Reading a nanobody interface with phosphopantetheine adenylyltransferase

The target is phosphopantetheine adenylyltransferase from Symbiobacterium thermophilum, an enzyme of coenzyme A biosynthesis. Its site includes a pocket lined by Cys6, Pro7, Phe10, His17 and Ile20, with Lys87 and Glu98 nearby, and a helical face running from Ser128 to Phe137. All structures and binding effects described here are computed, not measured.

Target sequence: MIKAVCPGSFDPVTLGHLDIIERAARTFDEVVVAVLTNPRKEPLFTVEERLEMLREATKHIPNVSVAAADGLLVDFARQQGCRVIVKGLRPIQDFEYEWQMGAVNRQLDGNIETCFLMSRIEYAHLSSSIVRELAYFGRPTEGLVPPFTARRLREKFAKTQP

Starting nanobody sequence: QVQLQESGGGLVQAGGSLRLSCAASGTLFGIDSTGWYRQAPGKERELVASIYSFGLTLYADSVKGRFTISRDNAKNTVYLQMNSLKPEDTAVYYCAVRKMVDLFFDDDYDYWGQGTQVTVSS

Here is the predicted structure of the unmutated complex.
């Protein structure tokens, strides 16, 4: 039995994230989707809002669970019984940064490996940052995020528009 | 590390035009977008226009139709062409790049220029 954690801020979850989560669920016996906070940024959605959107997006995948984590990713992974951290890799990502983060995590807990799944080409430029920016400017996000998430984005910015 | 050099600001009469330039140097791999922001005295900094690595452009409603963002990849320079300028466009204009390094953690870094003053007289 191999249990994996799929970590991220998911602010919000995108179809690129969901693709990786689904493929991880087909590859590993169990997958925990872990919501972490980026300390360098103010999130658009609260942790609870992000958990709701993730649960809705993954409700059709029986071996996926969703949880919030704080502190070090490797400590959360150990607590969950995960031996693998799964992330997506895009062509434009700074691979050196991802290698360094994987090396640090392994130094902190040598029993945890980082695995990358190659992102589909159609999601190569899709990120939560782009989605948030498009939504802020009133652009549709359908086709970029799950339908429930698109509705939440419209609601979030409808309250802040003048 | 990314260094940004802005130029092209100045004083112009209402109805006039200016072209701002933002030249980027350093480690440029992984830049997701380049944006122009502005901050008038006593106001918050606001996004004016963005251009993404894949070519999509966005504009604030207040400048749509008057401003055009464009990119010269050979020079690593992003331009903001500002036409039909109004006194309300008076602000310090900042160039910023966003460098995305982690898709799942949404880990990006913003690099900012020092700003260039644009003053539109009535």

Residues are numbered sequentially along each chain, not by an antibody scheme. The nanobody's CDR3 reaches into the pocket, while CDR2 lies against the helical face. Each round makes substitutions in the reference, the best design so far, which is initially the starting nanobody.

Would F105K, in CDR3, be a step backward for this binder? Yes, predicted binding worsens greatly. The binder's Phe105 rests against the target's Gly8 and Leu36, and its backbone hydrogen-bonds to Ser9. With lysine, no reliable bound arrangement emerges, so there are no new contacts to read. A positive charge may be unwelcome so near the target's Lys87.

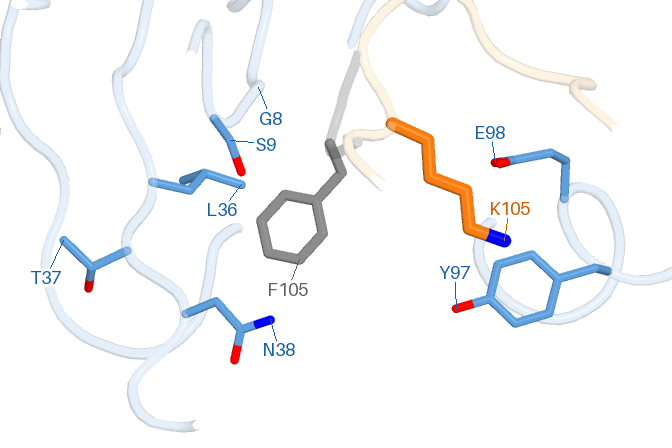
F105K near target Gly8, Ser9 and Leu36, with the old side chain gray, the new one orange and target residues blue. The close-ups each come from a single predicted structure, whose polar contacts are dashed; a bond that most other predictions lack is treated as absent in the text.

How would F104H, in CDR3, change the interaction with the target? It likely wouldn't change it, by prediction. The binder's Phe104 fills the target's pocket, touching Cys6, Pro7, Phe10, His17, Ile20 and Gly88. Histidine keeps the backbone hydrogen bond to target Ser9, leans on Lys87 and hydrogen-bonds to the Gly88 backbone. Polar bonding seems to make up for lost nonpolar contact.

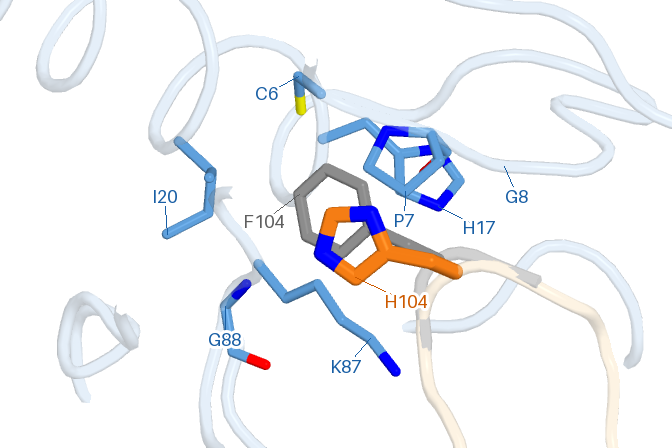
F104H among target Cys6, Pro7, His17, Ile20, Lys87 and Gly88.

Does D107N, in CDR3, make a better binder than the reference? No, the two are predicted to be about equal. Asparagine keeps the aspartate's hydrogen bond to the target's Tyr97 but, lacking a charge, loses the salt bridge to Arg40. That bridge apparently contributes little.

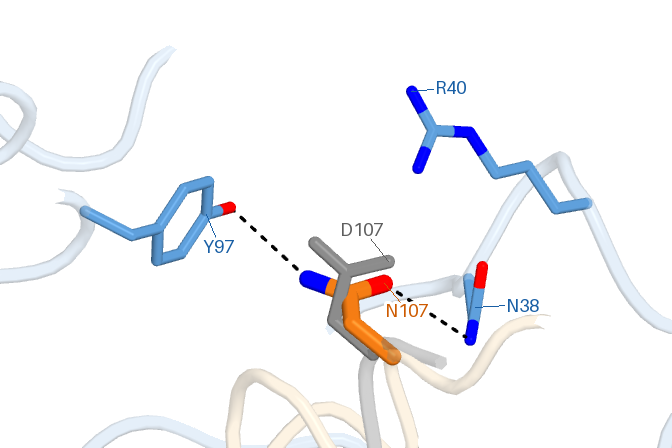
D107N beside target Asn38, Arg40 and Tyr97.

Would F105E/D107S, both in CDR3, set the binder back? No, the prediction is a step forward, and this becomes the reference. The binder's Glu105 gives up the phenylalanine's contacts and forms a salt bridge with the target's Lys87, which binder Asp102 releases. Binder Ser107 leaves the target's Arg40 and Tyr97 to hydrogen-bond with Lys41 and Ser129. Elsewhere, binder Ser50 gains a hydrogen bond to target Glu133. The substitutions arrive together, so neither can take the credit alone.

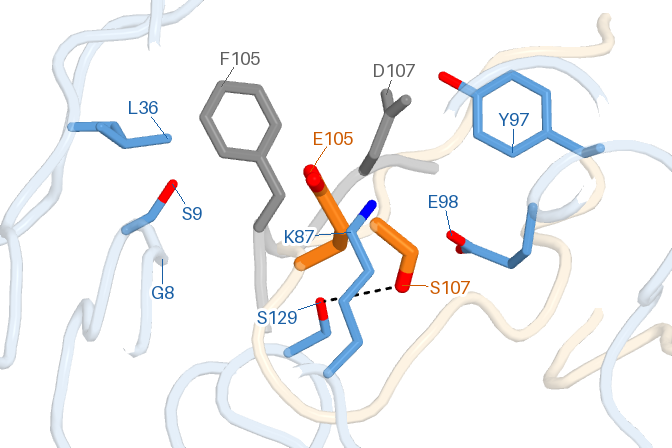
F105E/D107S with target Leu36, Lys87, Tyr97, Glu98 and Ser129.

What would G30Y, in CDR1, do to the interaction? Probably very little, according to the model. The binder's Gly30 only grazes the target's Ile92, whereas tyrosine lies against both Ile92 and Gln93. Meanwhile, binder Leu103 loses its packing against target His17. Added contact at this edge brings no net gain.

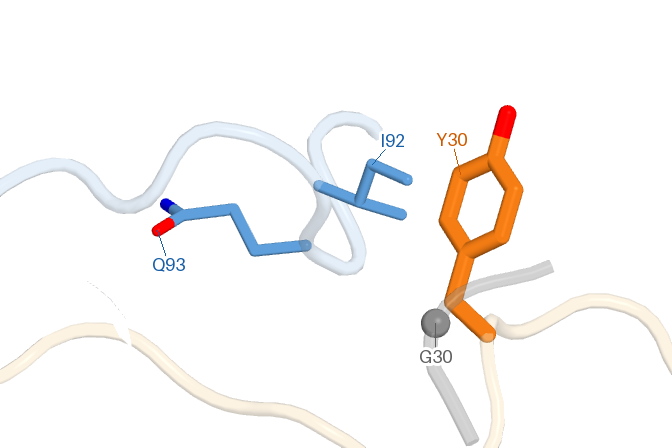
G30Y next to target Ile92 and Gln93.

Is the E105P variant a better binder than the reference? No, it is predicted to bind worse. The binder's salt bridge to the target's Lys87 disappears, and proline scarcely reaches that residue. Proline also restricts the backbone and has no amide hydrogen, which may disturb CDR3. Consistent with that, nearby binder Leu103 loses contact with target Gly16.

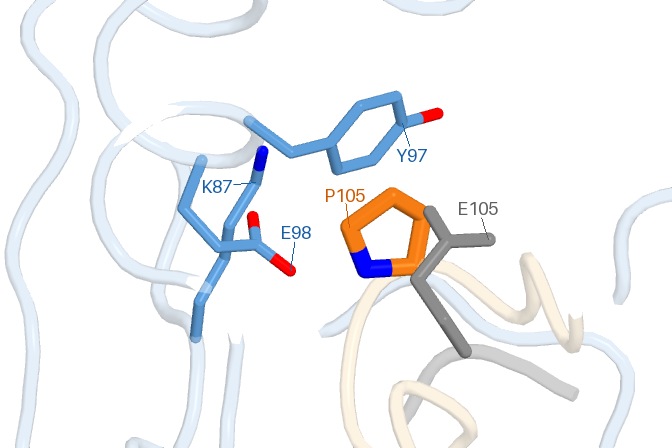
E105P near target Lys87, Tyr97 and Glu98.

Would F54L, in CDR2, be a step backward? Yes, predicted binding weakens. The binder's Phe54 touches both His125 and Ile130 of the target, while leucine retains only His125. Both side chains are hydrophobic, so the ring's reach and flat surface are probably what matter here.

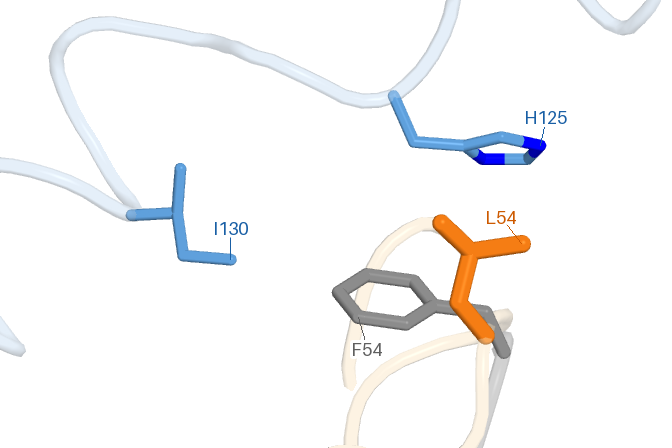
F54L beside target His125 and Ile130.

How would Y52N, in CDR2, alter the interaction? It is expected to stay much the same. The binder's Tyr52 covers the target's Ile130 and hydrogen-bonds to Glu133, but the shorter asparagine only brushes Ile130. Other binder residues may compensate: Ser53 gains a hydrogen bond to target His125, and Tyr109 settles against Glu133.

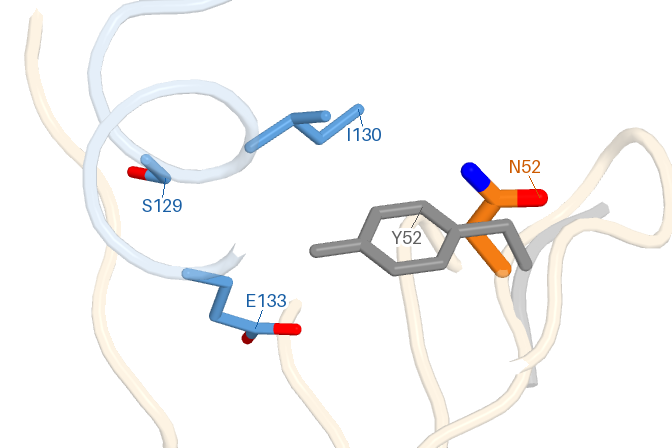
Y52N facing target Ser129, Ile130 and Glu133.

Does Y59L/S107G improve on the reference? No, it comes out about level in predicted binding. Position 59, in the binder's CDR2, hardly meets the target's Phe137 with either side chain. Binder Gly107 loses the serine's side-chain bond to target Ser129 and its backbone bond to Lys41, but still holds Ser129 through its backbone. Binder Asp108 gains a salt bridge to target Lys41, perhaps offsetting the losses.

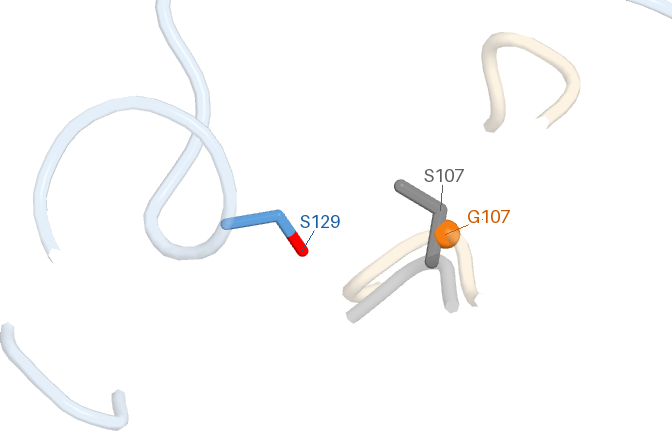
S107G beside target Ser129.

Would F29G/F104H cost the binder anything? No, the prediction is closer to standing still. In CDR1, glycine removes the contact between binder Phe29 and the target's Asp94. In the pocket, binder His104 again trades broad nonpolar contact for hydrogen bonds, here to the backbones of target Pro7, Ser9 and Gly88. The result suggests that the ring at position 29 is dispensable.

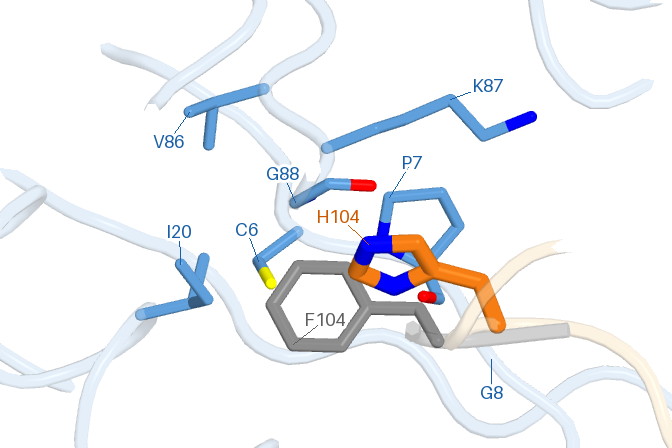
F104H among target Cys6, Pro7, Ile20, Val86, Lys87 and Gly88.

What effect would E105Y have on the interaction? Little or none is predicted. The binder's Tyr105 drops the salt bridge to the target's Lys87 and rests against Leu36, as the original phenylalanine did. Binder Asp102 resumes its bridge to Lys87. Position 105 thus seems to offer alternatives: an acid paired with the lysine, or a ring against the leucine.

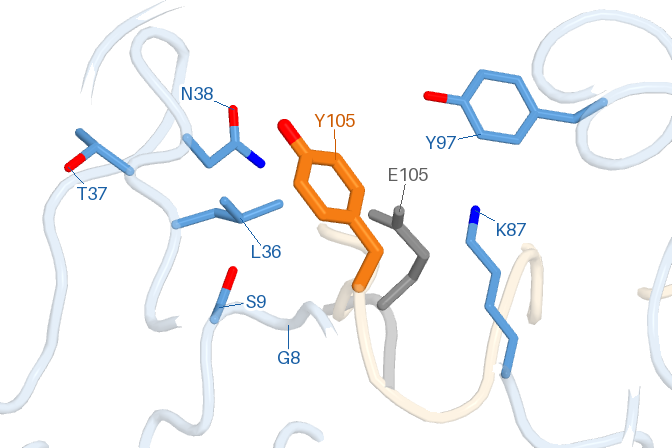
E105Y near target Gly8, Leu36, Lys87 and Tyr97.

Is D102G, in CDR3, a better binder than the reference? Yes, it is predicted to bind better, and it becomes the new reference. The binder's Asp102 presses against the target's Glu98, one negative charge beside another, while binder Glu105 holds the bridge to Lys87. Glycine makes only faint contact with target Gly88, Arg90, Gln93 and Glu98, and binder Met100 gains contact with Gln93. Relief of repulsion is the likely reason, though a more flexible backbone may also help.

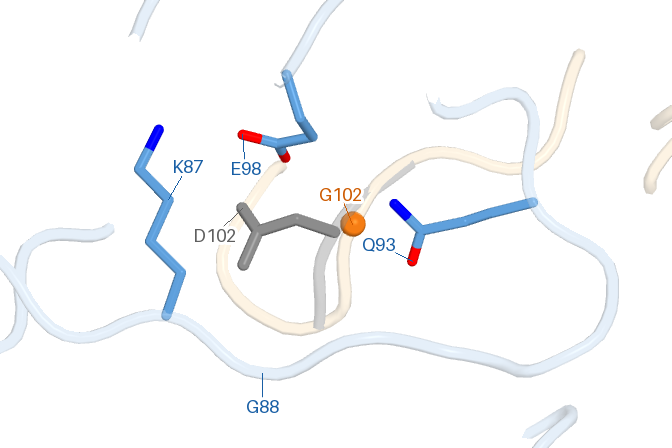
D102G among target Lys87, Gly88, Gln93 and Glu98.

Would Y52W be a step backward? No, it is a predicted step forward and is kept as the reference. Like tyrosine, the binder's Trp52 lies against the target's Ile130 and Glu133 and hydrogen-bonds to Glu133, but its larger ring also reaches Ser129. Binder Leu56 gains contact with target Ile130, and binder Arg98 bonds to Ser129, although it now sits near the like-charged Arg132. Since asparagine is tolerated here, a ring appears optional, but a broader one seems to cover the helix better.

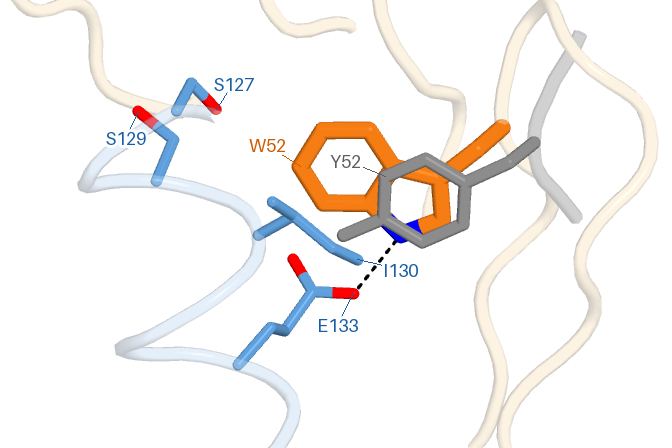
Y52W against target Ser127, Ser129, Ile130 and Glu133.

How would D32E/V101R change the interaction? The model shows no real change. In CDR1, binder Asp32 has no lasting contact, while the longer glutamate reaches a hydrogen bond with the target's Ser127. In CDR3, binder Arg101 keeps the valine's backbone bond to target Arg90, which needs no particular side chain. The contacts do not explain why the extra bond brings no benefit.

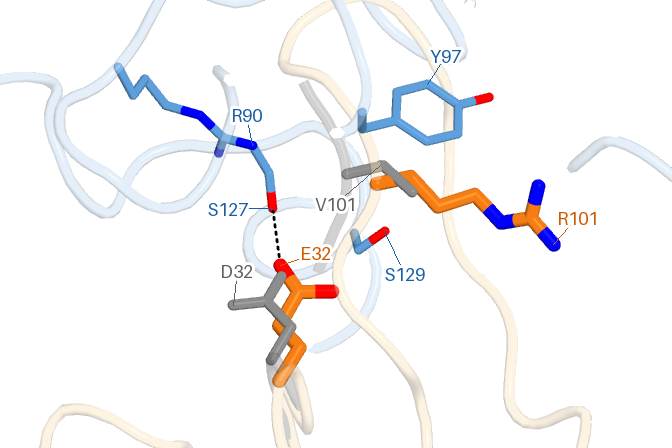
D32E/V101R with target Arg90, Tyr97, Ser127 and Ser129.

Does V101R alone make a better binder than the reference? No, predicted binding is about equal. The binder's Arg101 retains the backbone bond to the target's Arg90 and adds contact with Tyr97. However, binder Glu105 loses both its bridge to target Lys87 and its unfavorable closeness to Glu98, so gains and losses may cancel.

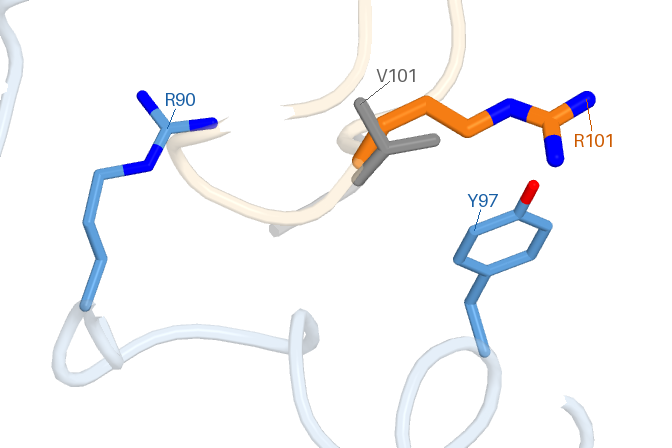
V101R beside target Arg90 and Tyr97.

The best design overall carries Y52W/D102G/F105E/D107S. It is predicted to bind far better than the starting nanobody, and its interface is modelled with confidence.

Final nanobody sequence: QVQLQESGGGLVQAGGSLRLSCAASGTLFGIDSTGWYRQAPGKERELVASIWSFGLTLYADSVKGRFTISRDNAKNTVYLQMNSLKPEDTAVYYCAVRKMVGLFEDSDYDYWGQGTQVTVSS

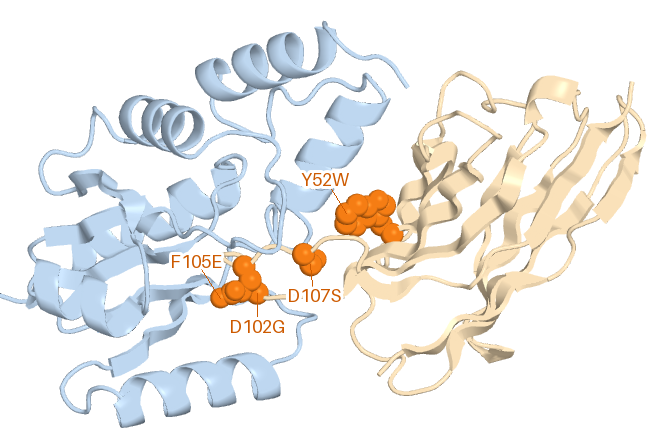
The whole final complex, with the target pale blue, the binder pale orange and the side chains that differ from the start as orange spheres.

In the pocket, the predictions favor a ring at binder position 104, either phenylalanine for nonpolar contact or histidine for hydrogen bonds to the target's backbone. Beside it, binder Leu103 holds the target's His17, Gly88 and Arg90. Position 105 accepts glutamate facing target Lys87 or an aromatic ring facing Leu36. With Glu105 in place, glycine is preferred to aspartate at binder position 102, next to target Glu98. A small residue suffices at 107, whose backbone bonds to target Ser129.

On the helical face, the predictions favor large aromatics: binder Trp52 across target Ser129, Ile130 and Glu133, and binder Phe54 spanning target His125 and Ile130. Binder Leu47 and Leu58 cover target Phe137, binder Arg98 pairs with target Glu133, and binder Asp106 and Asp108 pair with target Arg132, though these positions are never varied. The substitutions tried at binder positions 29, 30, 32, 59 and 101 make little predicted difference. The choices to avoid are lysine or proline at 105, leucine in place of the ring at 54, and an acid at 102 left facing the target's Glu98 without a positive partner.